Nanobody mutants against a Sporosarcina PilZ domain protein

The target is a PilZ domain-containing protein from Sporosarcina, and the chain shown may be just one domain of it. The binding site combines its N-terminal loop with several strands, their adjoining loops and a helix.

Target sequence: MRYNRHDYFRYSFEPYIPATFRIQLNNDKKLLSNEGQCEIADISTGGVKFITNLDLPVRSEILTIQLDFTIFEHPFEILGNIVWKKDAEEGYQYGFEFGEDQHADALIIEELKHHARKVKETE

Starting nanobody, 121 residues: EVQLVESGGGLVQPGGSLRLSCAASGFLFSGSLMSWVRQAPGKGLEWVATINGIDGSTRYVDSVKGRFTISRDNAKKSLYLQMNSLRAEDTAVYYCAKHPALSDDDGLYRRGQGTLVTVSS

All structures and binding effects described here are computed predictions, not measurements. Residues are numbered sequentially along each chain, not by an antibody scheme.

At the start, the binder's CDR1 lies against target Y8, T45, G46, F98, E100, Q102 and D105, and CDR2 meets target T45. CDR3 reaches target R5, W84, E97 and the surface around I43, while the framework covers target M1, Y3 and N4. Each mutant is made from the working design, the best so far, and compared with it.

1. How does the N52→D mutant fare against the target compared with the working design? Result: It is predicted to fare about equally. Binder N52, in CDR2, only grazes target D7, and the similarly sized but charged aspartate finds no lasting partner. Elsewhere, binder D106 loses its salt bridge to target R5 at no apparent cost. The starting sequence remains the working design.

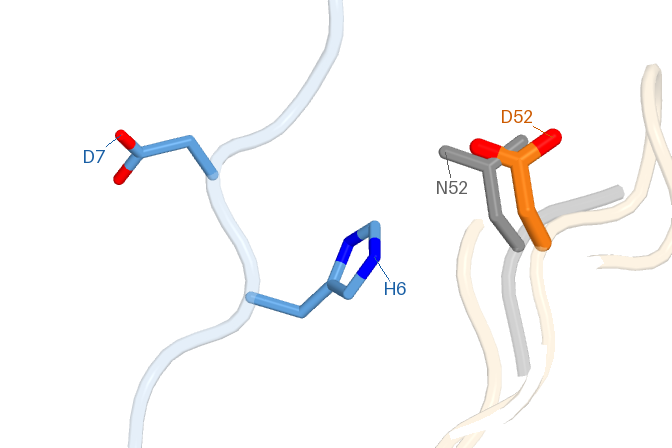
N52→D near target H6 and D7, with the old side chain gray, the new one orange and target residues blue. Only one of the repeated predictions is pictured each time, with dashes for its possible hydrogen bonds; the text follows the consensus of the predictions, so the two can differ.

2. Tighter or looser binding after L108→T? Result: Looser, by prediction. Binder L108, in CDR3, rests against target W84, whereas the threonine mutant cannot be placed reliably on the target. Threonine is shorter and more polar than leucine, so it probably covers the indole ring less well. L108 stays.

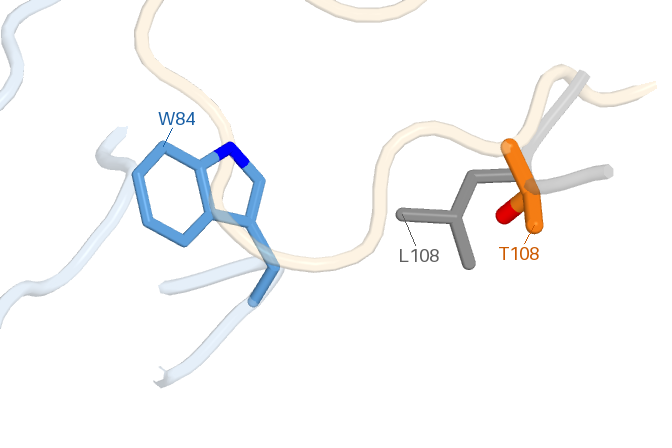
L108→T beside target W84, with the mutant laid onto the earlier design's pose.

3. We need a binder at least as good as the working design. Does T50→H clear that bar? Result: Yes, it is predicted to match it. Binder T50, in CDR2, has no consistent contact, while histidine lies against target Y3 and hydrogen-bonds to it. Binder W47 also gains target M1, and binder S103 gains a backbone hydrogen bond to target R5. However, binder D104 loses its hydrogen bond and salt bridge to that arginine, and binder Y109 leaves target Y3. The gains and losses plausibly cancel, and the mutation is not kept.

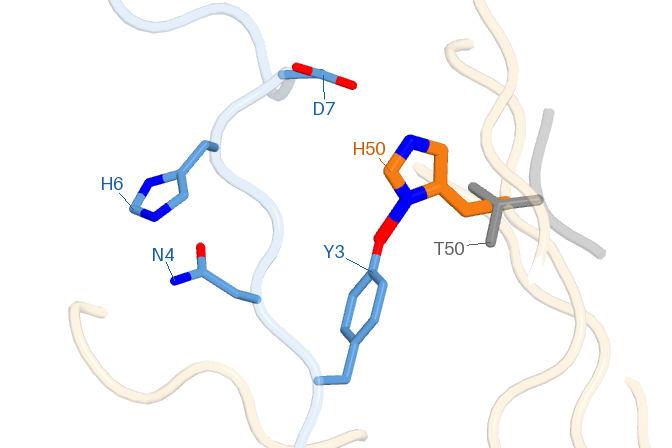
T50→H with target Y3, N4, H6 and D7.

4. If we introduce G53→P/I54→A, should we expect the binder to improve? Result: Yes, improvement is expected. In CDR2, G53 has no stable contact and I54 leans on target T45. Afterwards, the proline brushes T45 and the alanine sits against target F9. Proline restricts the backbone and alanine takes little room, so the pair may settle the loop into a better fit, though neither can be credited alone. The gain comes even though target R5 loses a backbone hydrogen bond with binder D104 and a salt bridge with binder D106. Both mutations enter the working design.

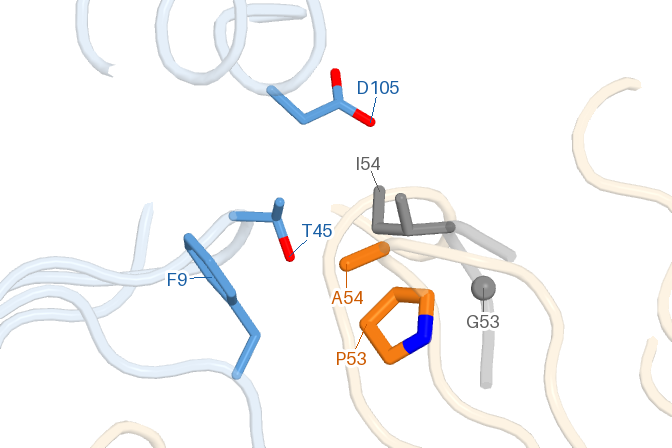
G53→P/I54→A with target F9, T45 and D105.

5. How does R59→Y/Y109→R compare with the working design? Result: It fares worse in the prediction. Binder R59, in CDR2, lies along target H6 and D7, with a hydrogen bond to the histidine and a salt bridge to the aspartate. Tyrosine retains only the packing against D7. In CDR3, Y109 touches target M1, but its arginine replacement has no settled partner. Binder W47 picks up target Y3. Lost polar bonds at 59, lost nonpolar contact at 109, or both could explain the decline. Neither mutation is kept.

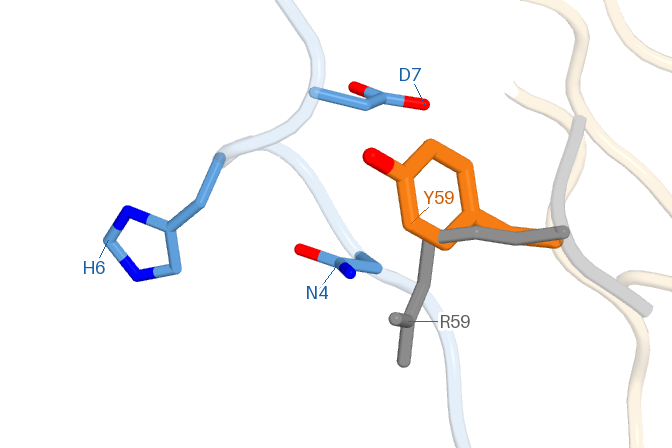
R59→Y with target N4, H6 and D7.

6. Is binding tighter or looser after L33→I? Result: Neither, really, as modelled. Both isomers at this CDR1 position rest on target Y8, suggesting that the ring accepts either branching pattern. Binder W47 gains contact with target Y3, while binder A54 loses target F9. The working design retains L33.

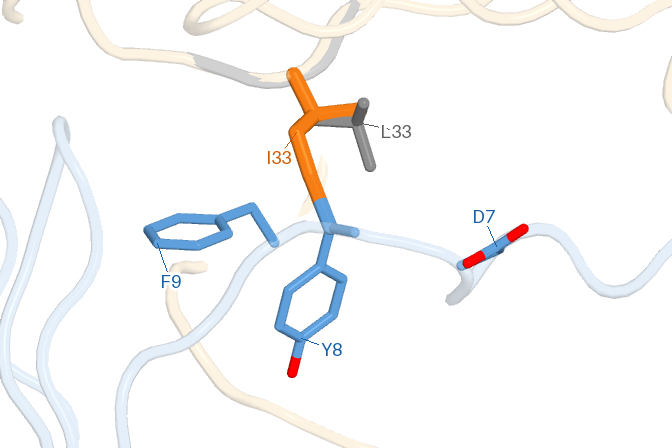
L33→I with target D7, Y8 and F9.

7. Is the D106→F mutant at least as good as the working design? Result: Yes, the two are predicted to be about level. Binder D106, in CDR3, now only skims target M1, and phenylalanine reaches the ring of target Y3. Across the interface, binder L28 loses its backbone hydrogen bond with target F98, which may offset the new aromatic contact. The mutation is not carried forward.

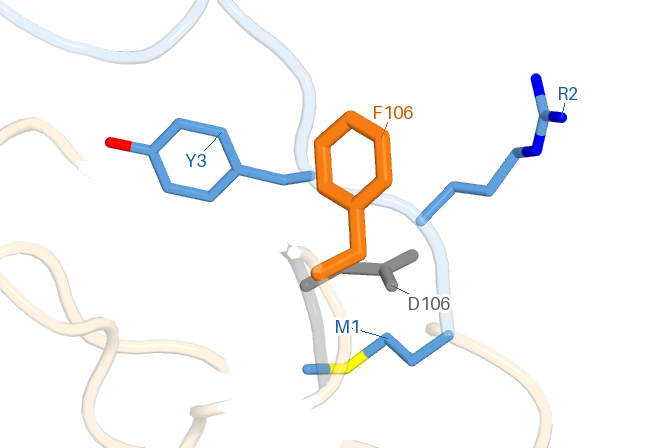
D106→F with target M1, R2 and Y3.

8. Should we expect L28→N/L33→A to improve the binder? Result: No, expect a decline. Binder L28, in CDR1, nestles against target F98 and D105 and pairs its backbone with that of F98. The polar asparagine gives up these contacts and lies against target E100, while the short alanine at 33 no longer holds target Y8. Hydrogen bonds from binder G26, S30 and G31 to target E100, D105 and T45, respectively, also disappear, although binder V37 and W47 gain target Y3. One or both leucines probably help seat CDR1, and both stay.

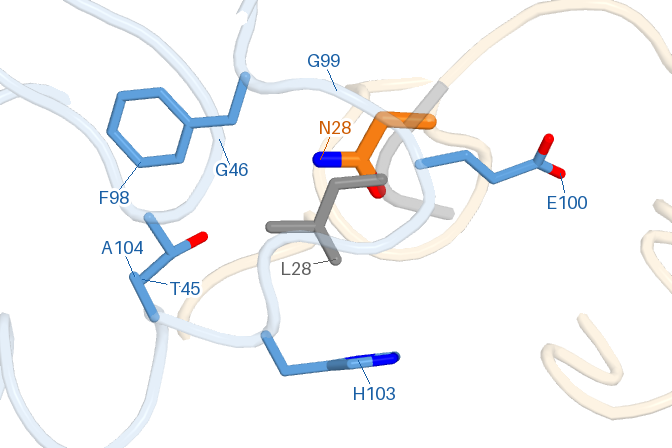
L28→N with target T45, G46, F98, E100 and their neighbours.

9. How does F27→G/D106→Y fare beside the working design? Result: It is predicted to fare far worse. Binder F27, in CDR1, lightly touches target F98, G99 and E100, and glycine keeps only a faint contact with E100. Tyrosine at 106 trades a slight touch on target M1 for packing against target N4. The whole binder shifts: its L28 leaves target F98 for G46 and E97, and its G26 loses the hydrogen bond to target E100. Since an aromatic residue at 106 is tolerated in mutant 7, suspicion falls on the loss of F27, which may support the shape of CDR1, but no mutant isolates it. The pair is dropped.

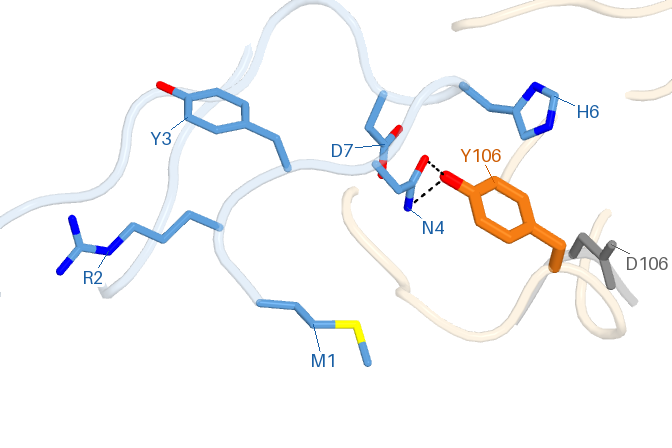
D106→Y with target M1, R2, Y3, N4, H6 and D7.

10. Tighter or looser after L28→Y/N52→S? Result: Predicted binding is looser. Tyrosine at 28 contacts target G46, F98 and E100 and hydrogen-bonds to target D105, but lacks leucine's backbone bond with F98. Binder S30 and G31 also lose their hydrogen bonds to target D105 and T45. Serine at 52 preserves the bond that N52 now makes to the backbone of target D7. The likelier cause is therefore the bulky ring disturbing CDR1, though the two effects are not separated. Neither mutation is kept.

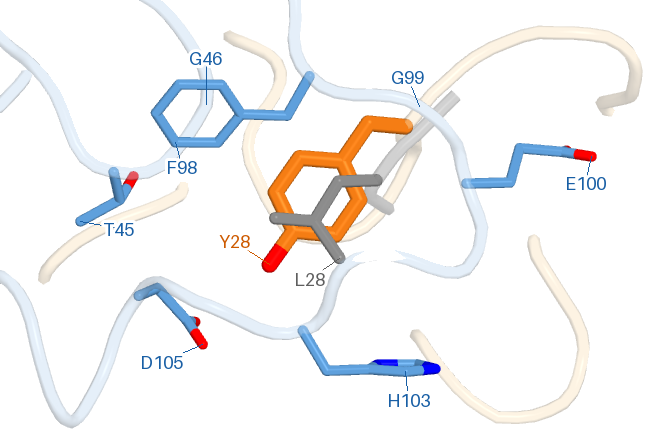
L28→Y with target G46, F98, E100, D105 and their neighbours.

11. Does F27→H/D106→M meet the standard of the working design? Result: No, it is predicted to fall far short. Binder F27 and D106 make only glancing contacts, with target F98 to E100 and target M1 respectively, and the mutant has no dependable pose. Contacts therefore do not explain the size of the drop. A structural role for F27 would fit both this mutant and mutant 9, but remains an inference. The working design is unchanged.

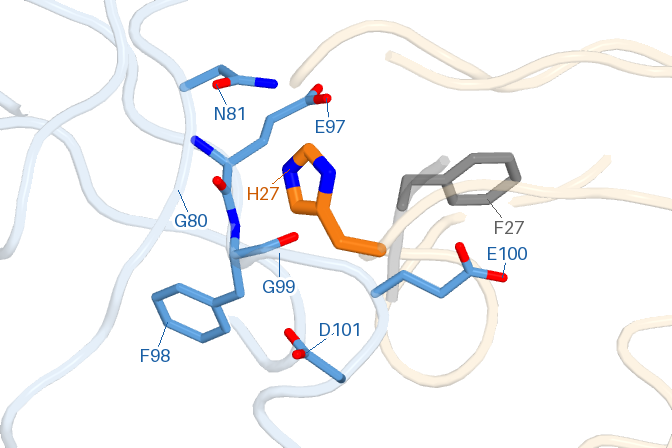
F27→H laid onto the earlier design's pose, with target E97, F98, G99, E100 and their neighbours.

12. If we introduce H99→W/A101→K, is improvement likely? Result: No, expect a large decline. In CDR3, H99 grazes target E97, while A101 fits against that glutamate and makes backbone hydrogen bonds to it and to target W84. No reliable complex emerges for the mutant. Lysine might seem a natural partner for glutamate, but both replacements are larger, and either could crowd a place where the binder's backbone comes close to the target. Both are discarded.

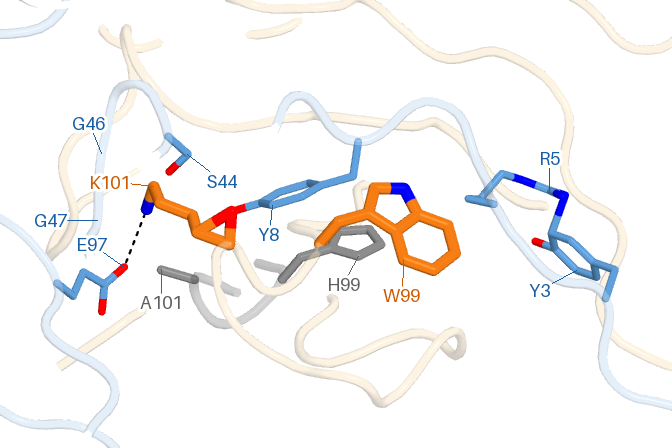
H99→W/A101→K with target Y3, R5, Y8, S44, G46, G47 and E97.

13. How does L28→F/R59→D fare relative to the working design? Result: Far worse, according to the prediction. Phenylalanine at 28 spreads over target G46, F98, E100, H103 and D105, yet loses leucine's backbone bond with F98. Binder S30 loses its hydrogen bond to target D105 and binder K77 its packing against target E100, while binder N52 gains target Y8. At 59, aspartate replaces arginine's bonds to target H6 and D7 with a negative charge close to the negative D7. Crowding in CDR1 and charge repulsion may both contribute, in unknown shares. Neither mutation is kept.

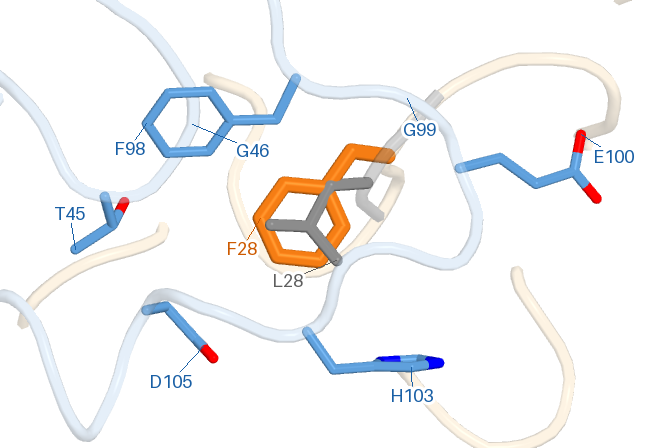
L28→F with target G46, F98, E100, H103, D105 and their neighbours.

14. Does N52→V tighten or loosen binding? Result: Neither, really, in the prediction. Valine cannot reproduce asparagine's side-chain hydrogen bond to the backbone of target D7 and merely brushes target F9. Binder H99 gains packing against target R5, and binder R59 loses packing against target D7. The asparagine's bond seems to matter little, or to be compensated. The valine is not adopted.

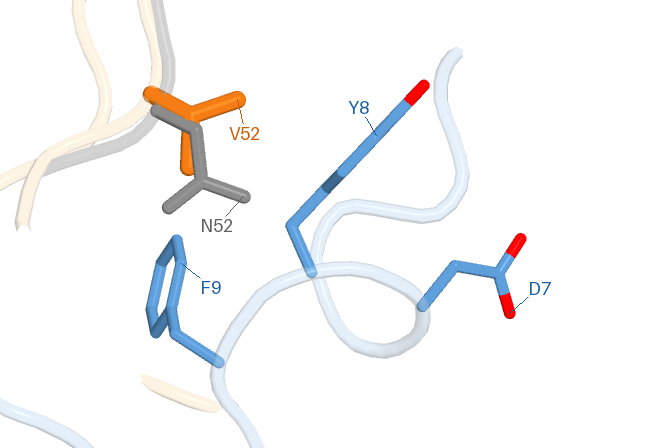
N52→V with target D7, Y8 and F9.

15. We want to equal the working design at least. Does Y109→M clear that bar? Result: Yes, and it is predicted to surpass it. Binder Y109 contacts target M1, whereas methionine reaches both M1 and target Y3. Its flexible, nonpolar side chain probably follows this end of the target more closely, a reading consistent with arginine finding no partner here in mutant 5. The gain survives target R10 losing a backbone hydrogen bond with binder L102 and a salt bridge with binder D104. M109 joins the working design.

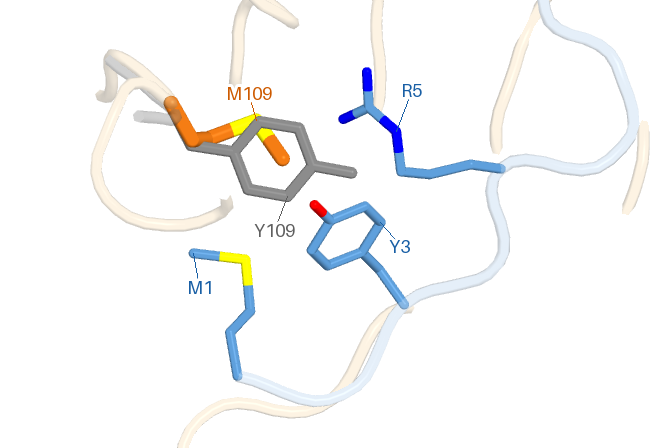
Y109→M with target M1, Y3 and R5.

16. If we introduce N52→D into this working design, should we expect it to improve? Result: Yes, improvement is expected. Here binder N52 only skims target D7, Y8 and F9. Aspartate settles against Y8 and hydrogen-bonds to the backbone of F9, as suits a carboxylate facing an amide NH. Binder T50 also gains target Y8. The same mutation is neutral in mutant 1, so its value depends on the surrounding sequence, perhaps because the neighbouring P53 and A54 now position it. D52 is carried forward.

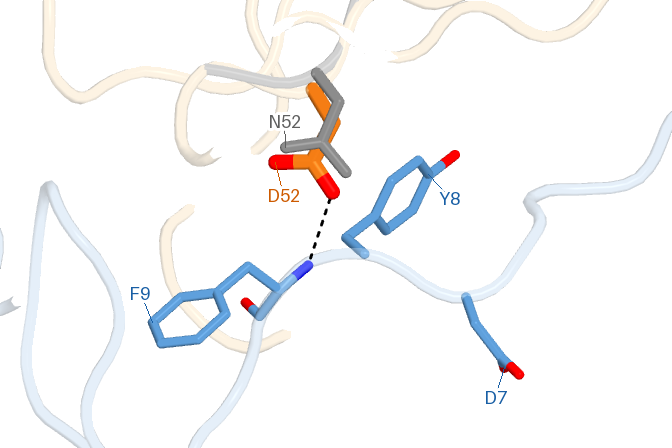
N52→D with target D7, Y8 and F9.

17. How does R59→D alone fare compared with the working design? Result: It is predicted to fare about equally. Binder R59 now hydrogen-bonds to the backbone of target D7, without the earlier salt bridge. Aspartate loses that bond and lightly touches target Y8, and binder H99 loses its hydrogen bond and packing with target R5. The contacts do not explain why this costs so little. The outcome points toward L28→F as the larger problem in mutant 13, although the backgrounds differ. R59 stays.

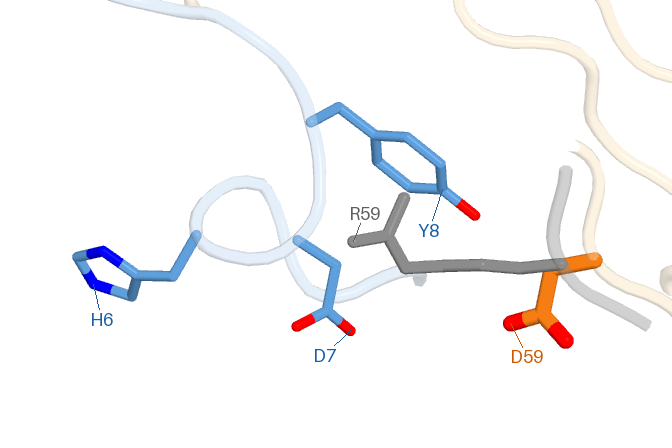
R59→D with target H6, D7 and Y8.

The best design overall is mutant 16, which carries N52→D/G53→P/I54→A/Y109→M. It is predicted to be far better than the start, and its interface is modelled with confidence.

Final sequence: EVQLVESGGGLVQPGGSLRLSCAASGFLFSGSLMSWVRQAPGKGLEWVATIDPADGSTRYVDSVKGRFTISRDNAKKSLYLQMNSLRAEDTAVYYCAKHPALSDDDGLMRRGQGTLVTVSS

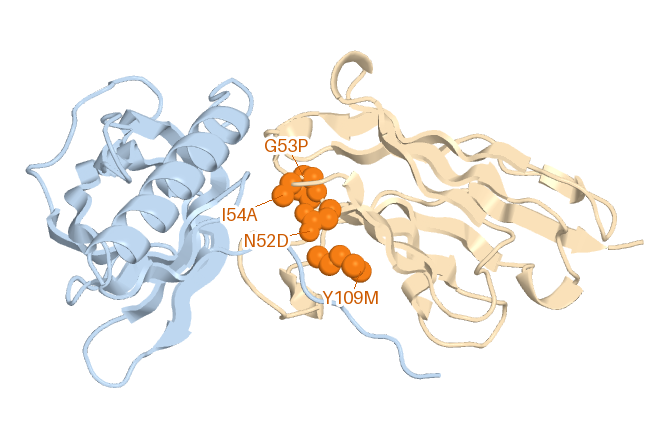
The final complex, with the target pale blue, the binder pale orange and side chains that differ from the start as orange spheres.

Against this target, the predictions favor moderately sized nonpolar side chains on its aromatic residues: binder L28 on target F98, leucine or isoleucine at binder 33 on target Y8, and binder L108 on target W84. They also favor methionine at binder 109 near the target's N-terminus, and proline and alanine together at binder 53 and 54. With those three in place, aspartate is preferred at binder 52, facing the backbone of target F9.

Other parts of the modelled interface are never mutated, so their importance is inferred from contacts alone. Binder L102 sits among target R10, D42, I43, S44, V48 and K49, and binder V37 and W47 cover target Y3. Binder K77 and K98 form salt bridges with target E100 and E97, and binder G26, S30 and G31 hydrogen-bond along CDR1.

The predictions tolerate the single mutations tried at binder 50, 59 and 106, but disfavor threonine at 108. On the evidence of paired mutations only, they also disfavor replacing binder F27, placing asparagine or an aromatic ring at 28, shortening 33, enlarging 99 and 101 together, and putting arginine at 109. Overall, they favor side chains that fit while preserving the hydrogen bonds of CDR1 over larger ones that simply touch more of the target.